User: Here is a minibinder for the histidine-containing phosphotransfer protein of Papaver nudicaule.
Target: MADASILKHELADLVAKNFKDGILGNQYKLIQNLRSDDAWFIVVALKMFCNDTEQRFREIDEKHMKPYMDITAIPIYVELIKGSSLCVGSDKLTEACRGFMRNSYTNNILGCQKAMTVLIREFNRVKDVFQKIIELERGINILSGAGPEPAPPAYNI
Starting design: MSLSEIEAAGWVSFWLFLYKYLKENGGSPEALEIAKKQMEKKIKDLKSEETKELLDEFEREVLKS

Predicted complex (target, then binder):
């Protein structure tokens, strides 16, 4: 079993690499620093982000891509994703949201299709990073004697 | 509702979720204040009827609790 110091070094290296690559930005540091108040905070925050954003992409795919891309509805979803992406500092995903919106403003349907491909790719990239962070944080918390991971919070919508 | 208001709604919704989590799980007054200040950056952008429920929840959970 790896001890917590090994997992902490792996986590720091993962985060530093993704800052260097521009996938994560300074707002992620703010979210990460709130970890000190609750050991499970970062796990909860990143899981909520990934789950919420997956649901938005599912709704786009199920409701708004057929028979043609709905360039009046999809910008609403993309702006919601941009808002939460800004919160967690997923800067490449935020940039991809901006790219989609530029094409949407000009009614460039082909540009929107290409930008949606970029948007999905950047989400999958940061989701992979966050899933790795979540697993490292879980390991650190277990080895450090933290209480049980909280159940997923219910939405108040 | 403008697209910039929708982005602000996404921001506020996410931070409100985290604020409520911190309240339920013993977050410090400092952590709650950080989450509140993050929401306050964009709360005044919530002007339309479509965001009224979100604004009402902010007032109930953050300002009146």
């Amino acid at each position: 079993m790896a001890d917590a110091s090994i997992l902490k070094h792996e986590l720091a290296d993962l985060v530093a690499k993704n800052f260097k690559d521009g996938i994560l930005g300074n707002q992620y540091k703010l979210i990460q620093n709130l970890r000190s108040d609750d050991a499970w905070f970062i796990v909860v925050a990143l899981k909520m982000f990934c789950n919420d954003t997956e649901q938005r992409f599912r709704e786009i795919d199920e409701k708004h891509m057929k028979p043609y891309m709905d360039i009046t509805a999809i910008p609403i979803y993309v702006e919601l994703i941009k808002g939460s992406s800004l919160c967690v500092g997923s800067d490449k995903l935020t940039e991809a949201c901006r790219g989609f919106m530029r094409n949407s403003y000009t009614n460039n349907i082909l540009g929107c299709q290409k930008a949606m491909t970029v948007l999905i790719r950047e989400f999958n990239r940061v989701k992979d990073v966050f899933q790795k962070i979540i697993e490292l944080e879980r390991g650190i918390n277990i080895l450090s004697g933290a209480g049980p991971e909280p159940a997923p919070p219910a939405y108040n919508i | 509702m403008s697209l910039s208001e929708i982005e602000a709604a996404g921001w506020v919704s996410f931070w409100l979720f985290l604020y409520k989590y911190l309240k339920e799980n013993g977050g410090s007054p400092e952590a709650l204040e950080i989450a509140k200040k993050q929401m306050e950056k964009k709360i005044k952008d919530l002007k339309s009827e479509e965001t009224k429920e979100l604004l009402d929840e902010f007032e109930r959970e953050v300002l009146k609790s």
How does it sit on the target?

Model: The binder's first helix supplies most of the interface. Its L3, I6 and E7 lie along the target helix bearing E79 and K82, while its W11, F14, W15 and L18 cover a largely nonpolar surface including target F41, M48 and C87. Binder Y21, S28 and Q38 hydrogen-bond to target D38, D37 and Q27, respectively. All structures and binding effects here are computed predictions, not experimental observations.

User: Taking that as the template, what about L to Q at position 3, F to V at 14, L to A at 18 and A to V at 31?

Model: This variant ranks far worse. Q3 keeps only target E79, V14 loses target F49 and V88, and A18 loses target A45, although V31 adds target L34. Thinner hydrophobic packing is the likely cause, but no single edit can be blamed.

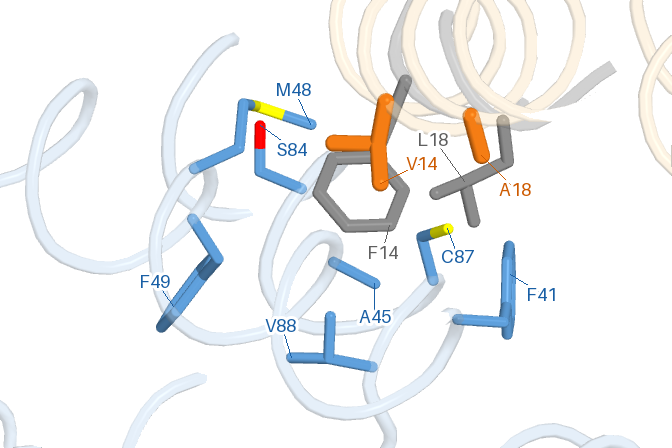
F to V at 14 and L to A at 18 near target F41, A45 and F49, with old side chains gray, new ones orange and target residues blue. These views use one predicted model apiece and draw its polar contacts as dashes; only those that persist from model to model count as bonds in the text.

User: What does E to D at position 57 do?

Model: It is predicted to be tolerated, with no gain, so the template stays. E57, on the binder's third helix, only grazes target N156, and the shorter aspartate makes no lasting contact.

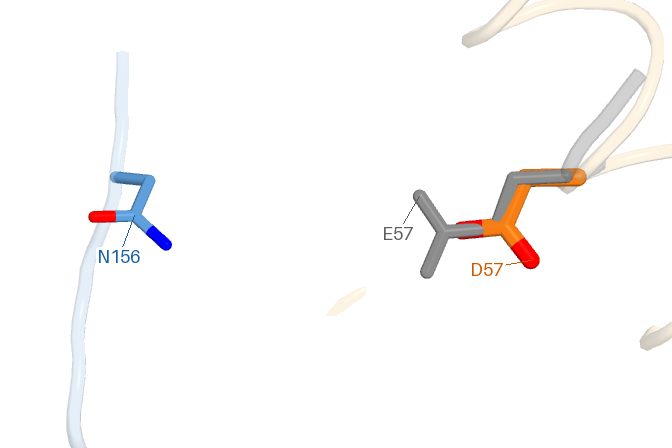
E to D at 57, with target N156.

User: And L to I at position 3, L to K at 18, L to I at 22 and N to Q at 25?

Model: These are predicted to impair binding, and the binder sits differently. Position 3 loses its contacts, while position 18 leaves target F41 and A45 and forms a salt bridge with target D52. I22 and Q25 now meet target L80 and L86. A charge facing a nonpolar patch might prompt the move, though the lysine is not tested alone.

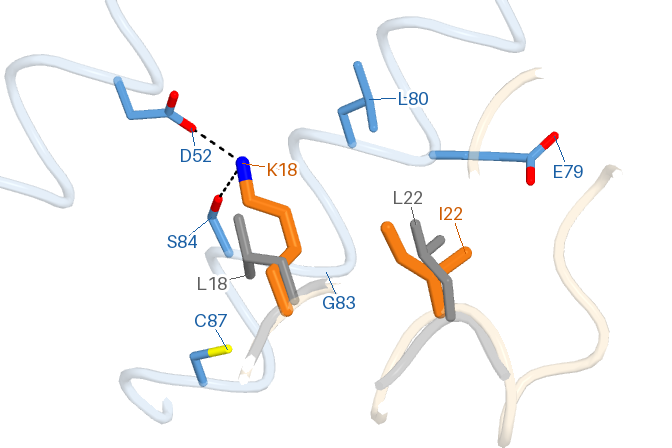
L to K at 18 and L to I at 22 near target D52, L80 and S84, with the old binder overlaid on the new pose.

User: How does Q to L at position 38 fare?

Model: The modelled interaction gets much weaker. Leucine still rests against target L30 but cannot hydrogen-bond to target Q27, and binder F14 and I34 lose touch with target S84 and L34, respectively. This suggests that the polar amide provides an anchor that packing alone cannot replace.

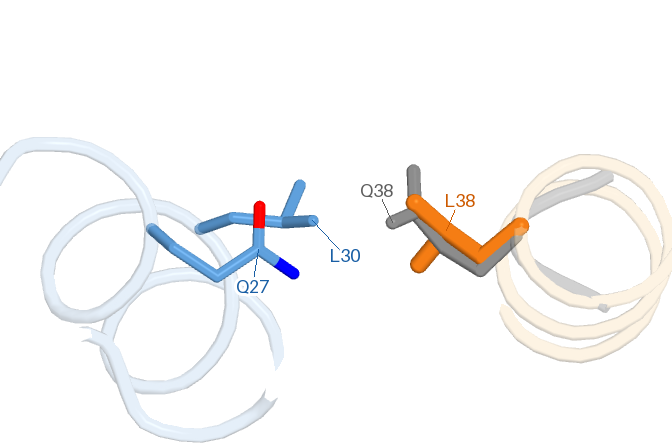
Q to L at 38, beside target Q27 and L30.

User: What about F to Y at position 17?

Model: It ranks about the same and is not kept. The ring stays against target M48 and P153 and exchanges target V44 for Y155, apparently an even trade.

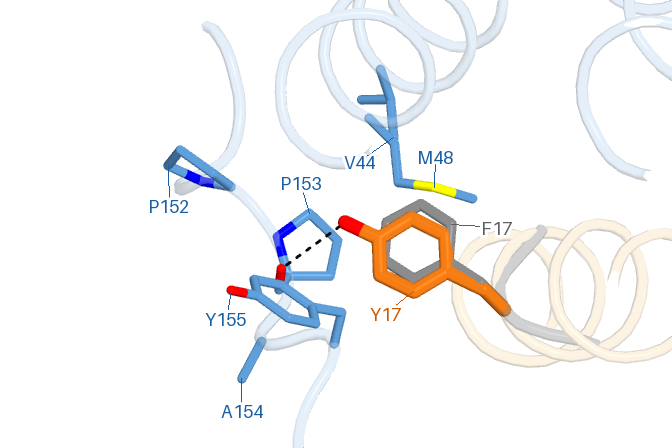
F to Y at 17, among target V44, M48, P153 and Y155.

User: And N to R at position 25?

Model: This edit is predicted to improve binding. Asparagine only brushes target D38 and P150, whereas arginine lies against both and forms a salt bridge with the aspartate. Its greater reach and positive charge probably suit this acidic loop. The variant becomes the template.

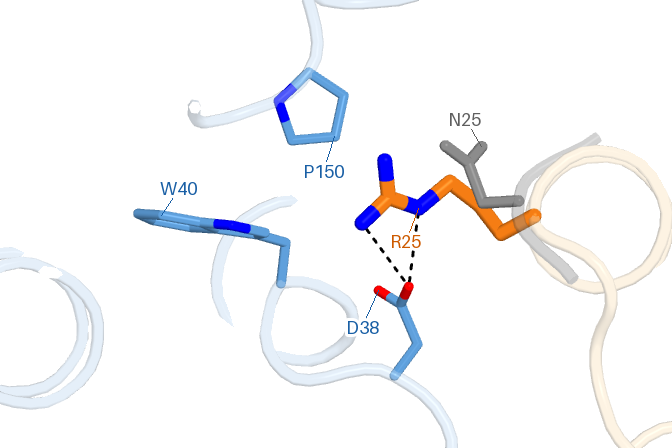
N to R at 25, near target D38, W40 and P150.

User: What happens with S to F at position 13, F to I at 14, L to I at 18 and I to L at 34?

Model: The variant is expected to be a weaker binder than the template. F13 gains target M48, Y155 and I157, but I14 gives up target F49 and V88, and I18 gives up target A45. The added packing may not make up for those losses, though the four effects cannot be separated.

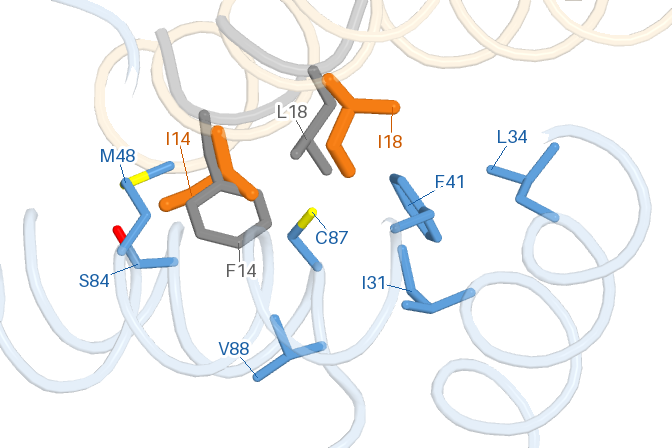
F to I at 14 and L to I at 18, with target F41, M48, C87 and V88.

User: How about E to N at position 7, L to Y at 22, R to H at 25 and I to Y at 34?

Model: Together they are predicted to be very damaging. The salt bridges from positions 7 and 25 to target K82 and D38 both disappear. Y22 gains hydrogen bonds to the target backbone at W40 and F41, and Y34 to target Q27. Losing the charge pairs plausibly outweighs these gains, though the bulky tyrosines could also contribute.

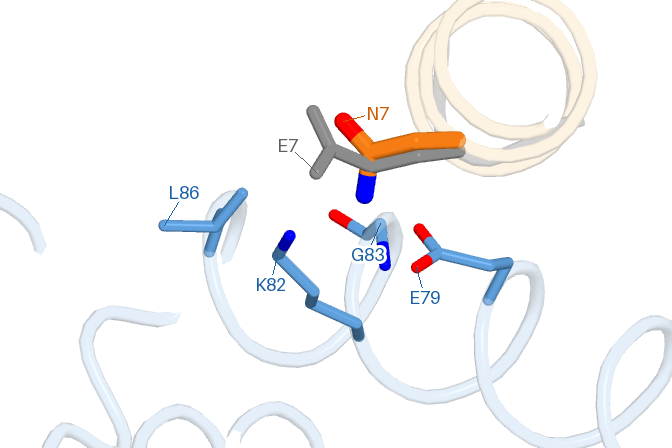
E to N at 7, near target E79, K82 and L86.

User: And L to K at position 3, E to Y at 7, L to E at 18 and A to G at 31?

Model: This combination ranks far worse. K3 loses target P75 and I76, Y7 cannot form the salt bridge to target K82, and G31 scarcely reaches target D37. E18 still meets target F41 and A45, but places a charge against nonpolar side chains. Any of these could share in the drop.

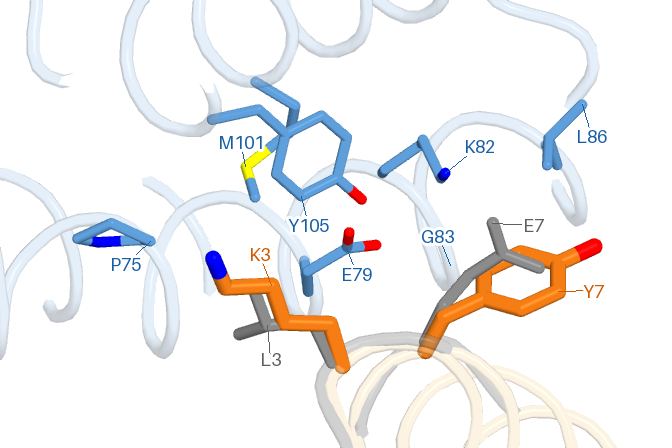
E to Y at 7 and L to K at 3, with target P75, E79, K82 and M101.

User: What about L to Y at position 3, F to T at 17, G to A at 27 and A to V at 35?

Model: The modelled interaction gets stronger. Y3 trades target I76 for Y105 while keeping target P75, E79 and M101. T17 trades target V44 for Y155, which binder S13 and F14 now also reach. A27 and V35 make only glancing contact. The aromatic ring at 3 and the packing around target Y155 may both help, but neither is isolated. All four edits join R25 in the template.

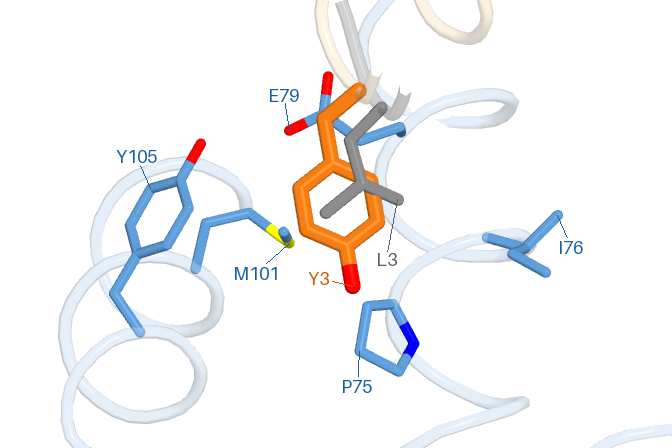
L to Y at 3, among target P75, E79, M101 and Y105.

User: What does Y to F at position 3 do?

Model: Predicted binding is essentially unchanged, so Y3 stays. Phenylalanine loses target Y105 but keeps the other neighbours, suggesting that the hydroxyl is dispensable.

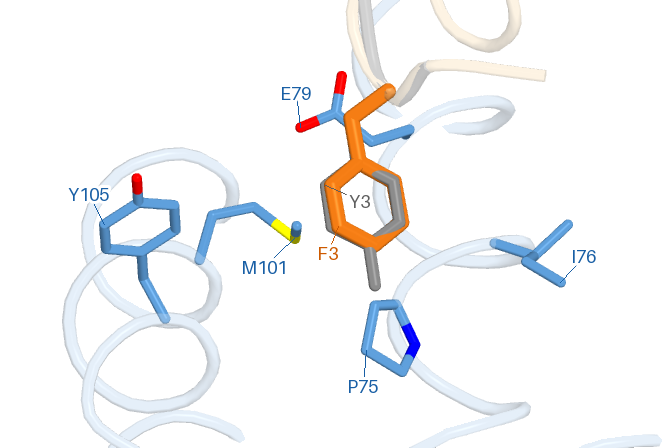
Y to F at 3, with target P75, M101 and Y105.

User: And E to R at position 7?

Model: The charge reversal is predicted to be tolerated, without benefit. Glutamate pairs with target K82 while sitting near the like charge of target E79, and arginine does the opposite. Either charge thus meets both attraction and repulsion, which may explain the tie. The template keeps E7.

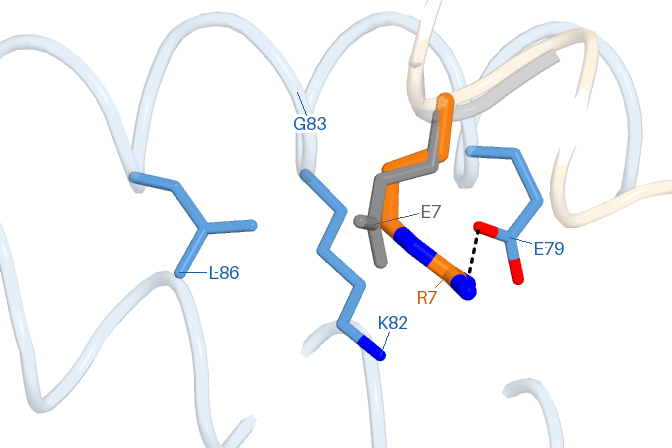
E to R at 7, beside target E79 and K82.

User: How about I to V at position 6, S to Q at 28, V to T at 35 and Q to K at 38?

Model: This variant ranks worse. V6 keeps the same partners, T35 remains peripheral, and K38 preserves the hydrogen bond to target Q27. The clearest loss is in the binder's loop, where Q28 lacks the side-chain and backbone hydrogen bonds that serine makes to target D37. That is a plausible cause, though unproven among four edits.

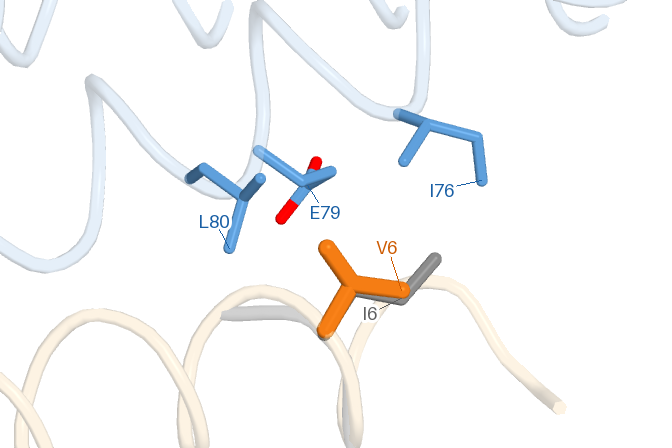
I to V at 6, near target I76, E79 and L80.

User: What happens with F to M at position 14?

Model: It ranks level with the template, which retains F14. Methionine reaches the same target residues, including F49 and V88, which valine and isoleucine miss in the earlier variants. Nonpolar reach seems to matter more here than aromaticity.

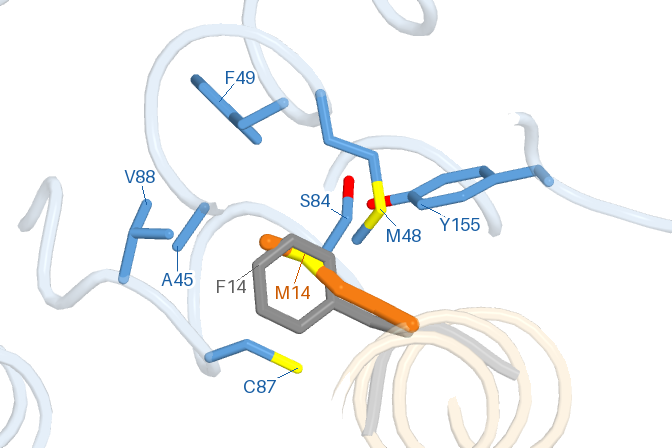
F to M at 14, among target M48, F49, C87 and V88.

User: And I to A at position 6?

Model: The modelled interaction holds about steady, and the edit is not carried forward. Alanine keeps target I76 but loses target E79 and L80, while binder Y3 and E7 pick up packing nearby. That may compensate, or bulk at 6 may simply matter little.

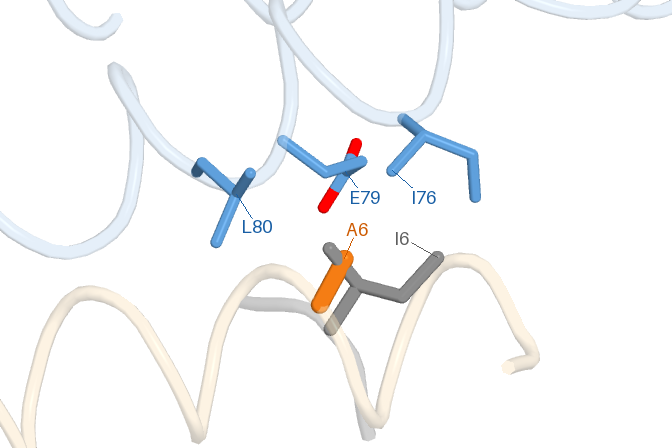
I to A at 6, with target I76, E79 and L80.

User: What about G to V at position 10?

Model: It ranks about the same, so G10 remains. Valine settles against target L80, G83, S84 and I157, which glycine only skims. However, binder I6, E7 and W11 each lose some packing, possibly cancelling the gain.

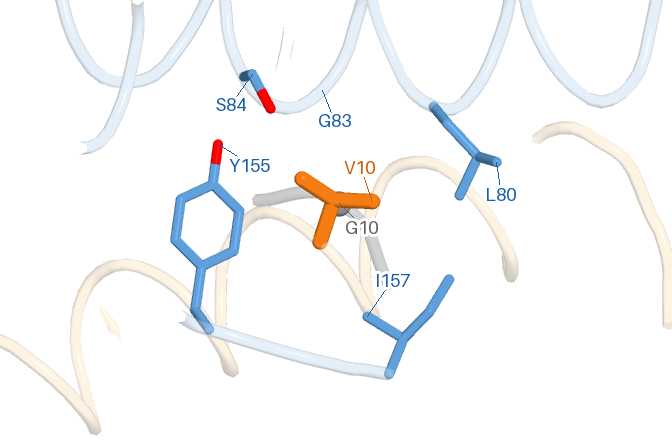
G to V at 10, near target L80, G83, S84 and I157.

User: Which design is best overall, and what does this target want from a binder?

Model: The best carries Y3, T17, R25, A27 and V35. It is expected to be a stronger binder than the starting design, and its interface is predicted with confidence.
Final design: MSYSEIEAAGWVSFWLTLYKYLKERGASPEALEIVKKQMEKKIKDLKSEETKELLDEFEREVLKS

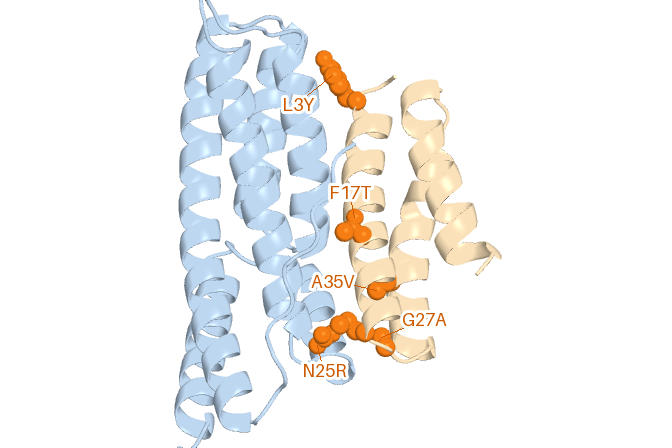
The final complex, with the target pale blue, the binder pale orange and side chains that differ from the start as orange spheres.

The predictions favor a nonpolar helix face bordered by polar anchors. On the binder, that face holds W11, W15, a long hydrophobic residue such as F or M at 14, and leucine at 18, with Y or F serving at 3. The anchors are Q38 for target Q27, S28 for target D37, and Y21 and R25 for target D38. Single edits best support a hydrogen-bonding side chain at 38 and a long, positive one at 25.

Binder positions 6, 10, 17 and 57 show some latitude, and 7 accepts either charge. The predictions argue against removing the hydrogen bond at 38. Less certainly, since the edits come in groups, they also disfavor V or I at 14, small or charged residues at 18, and giving up the polar links to target D37 and D38.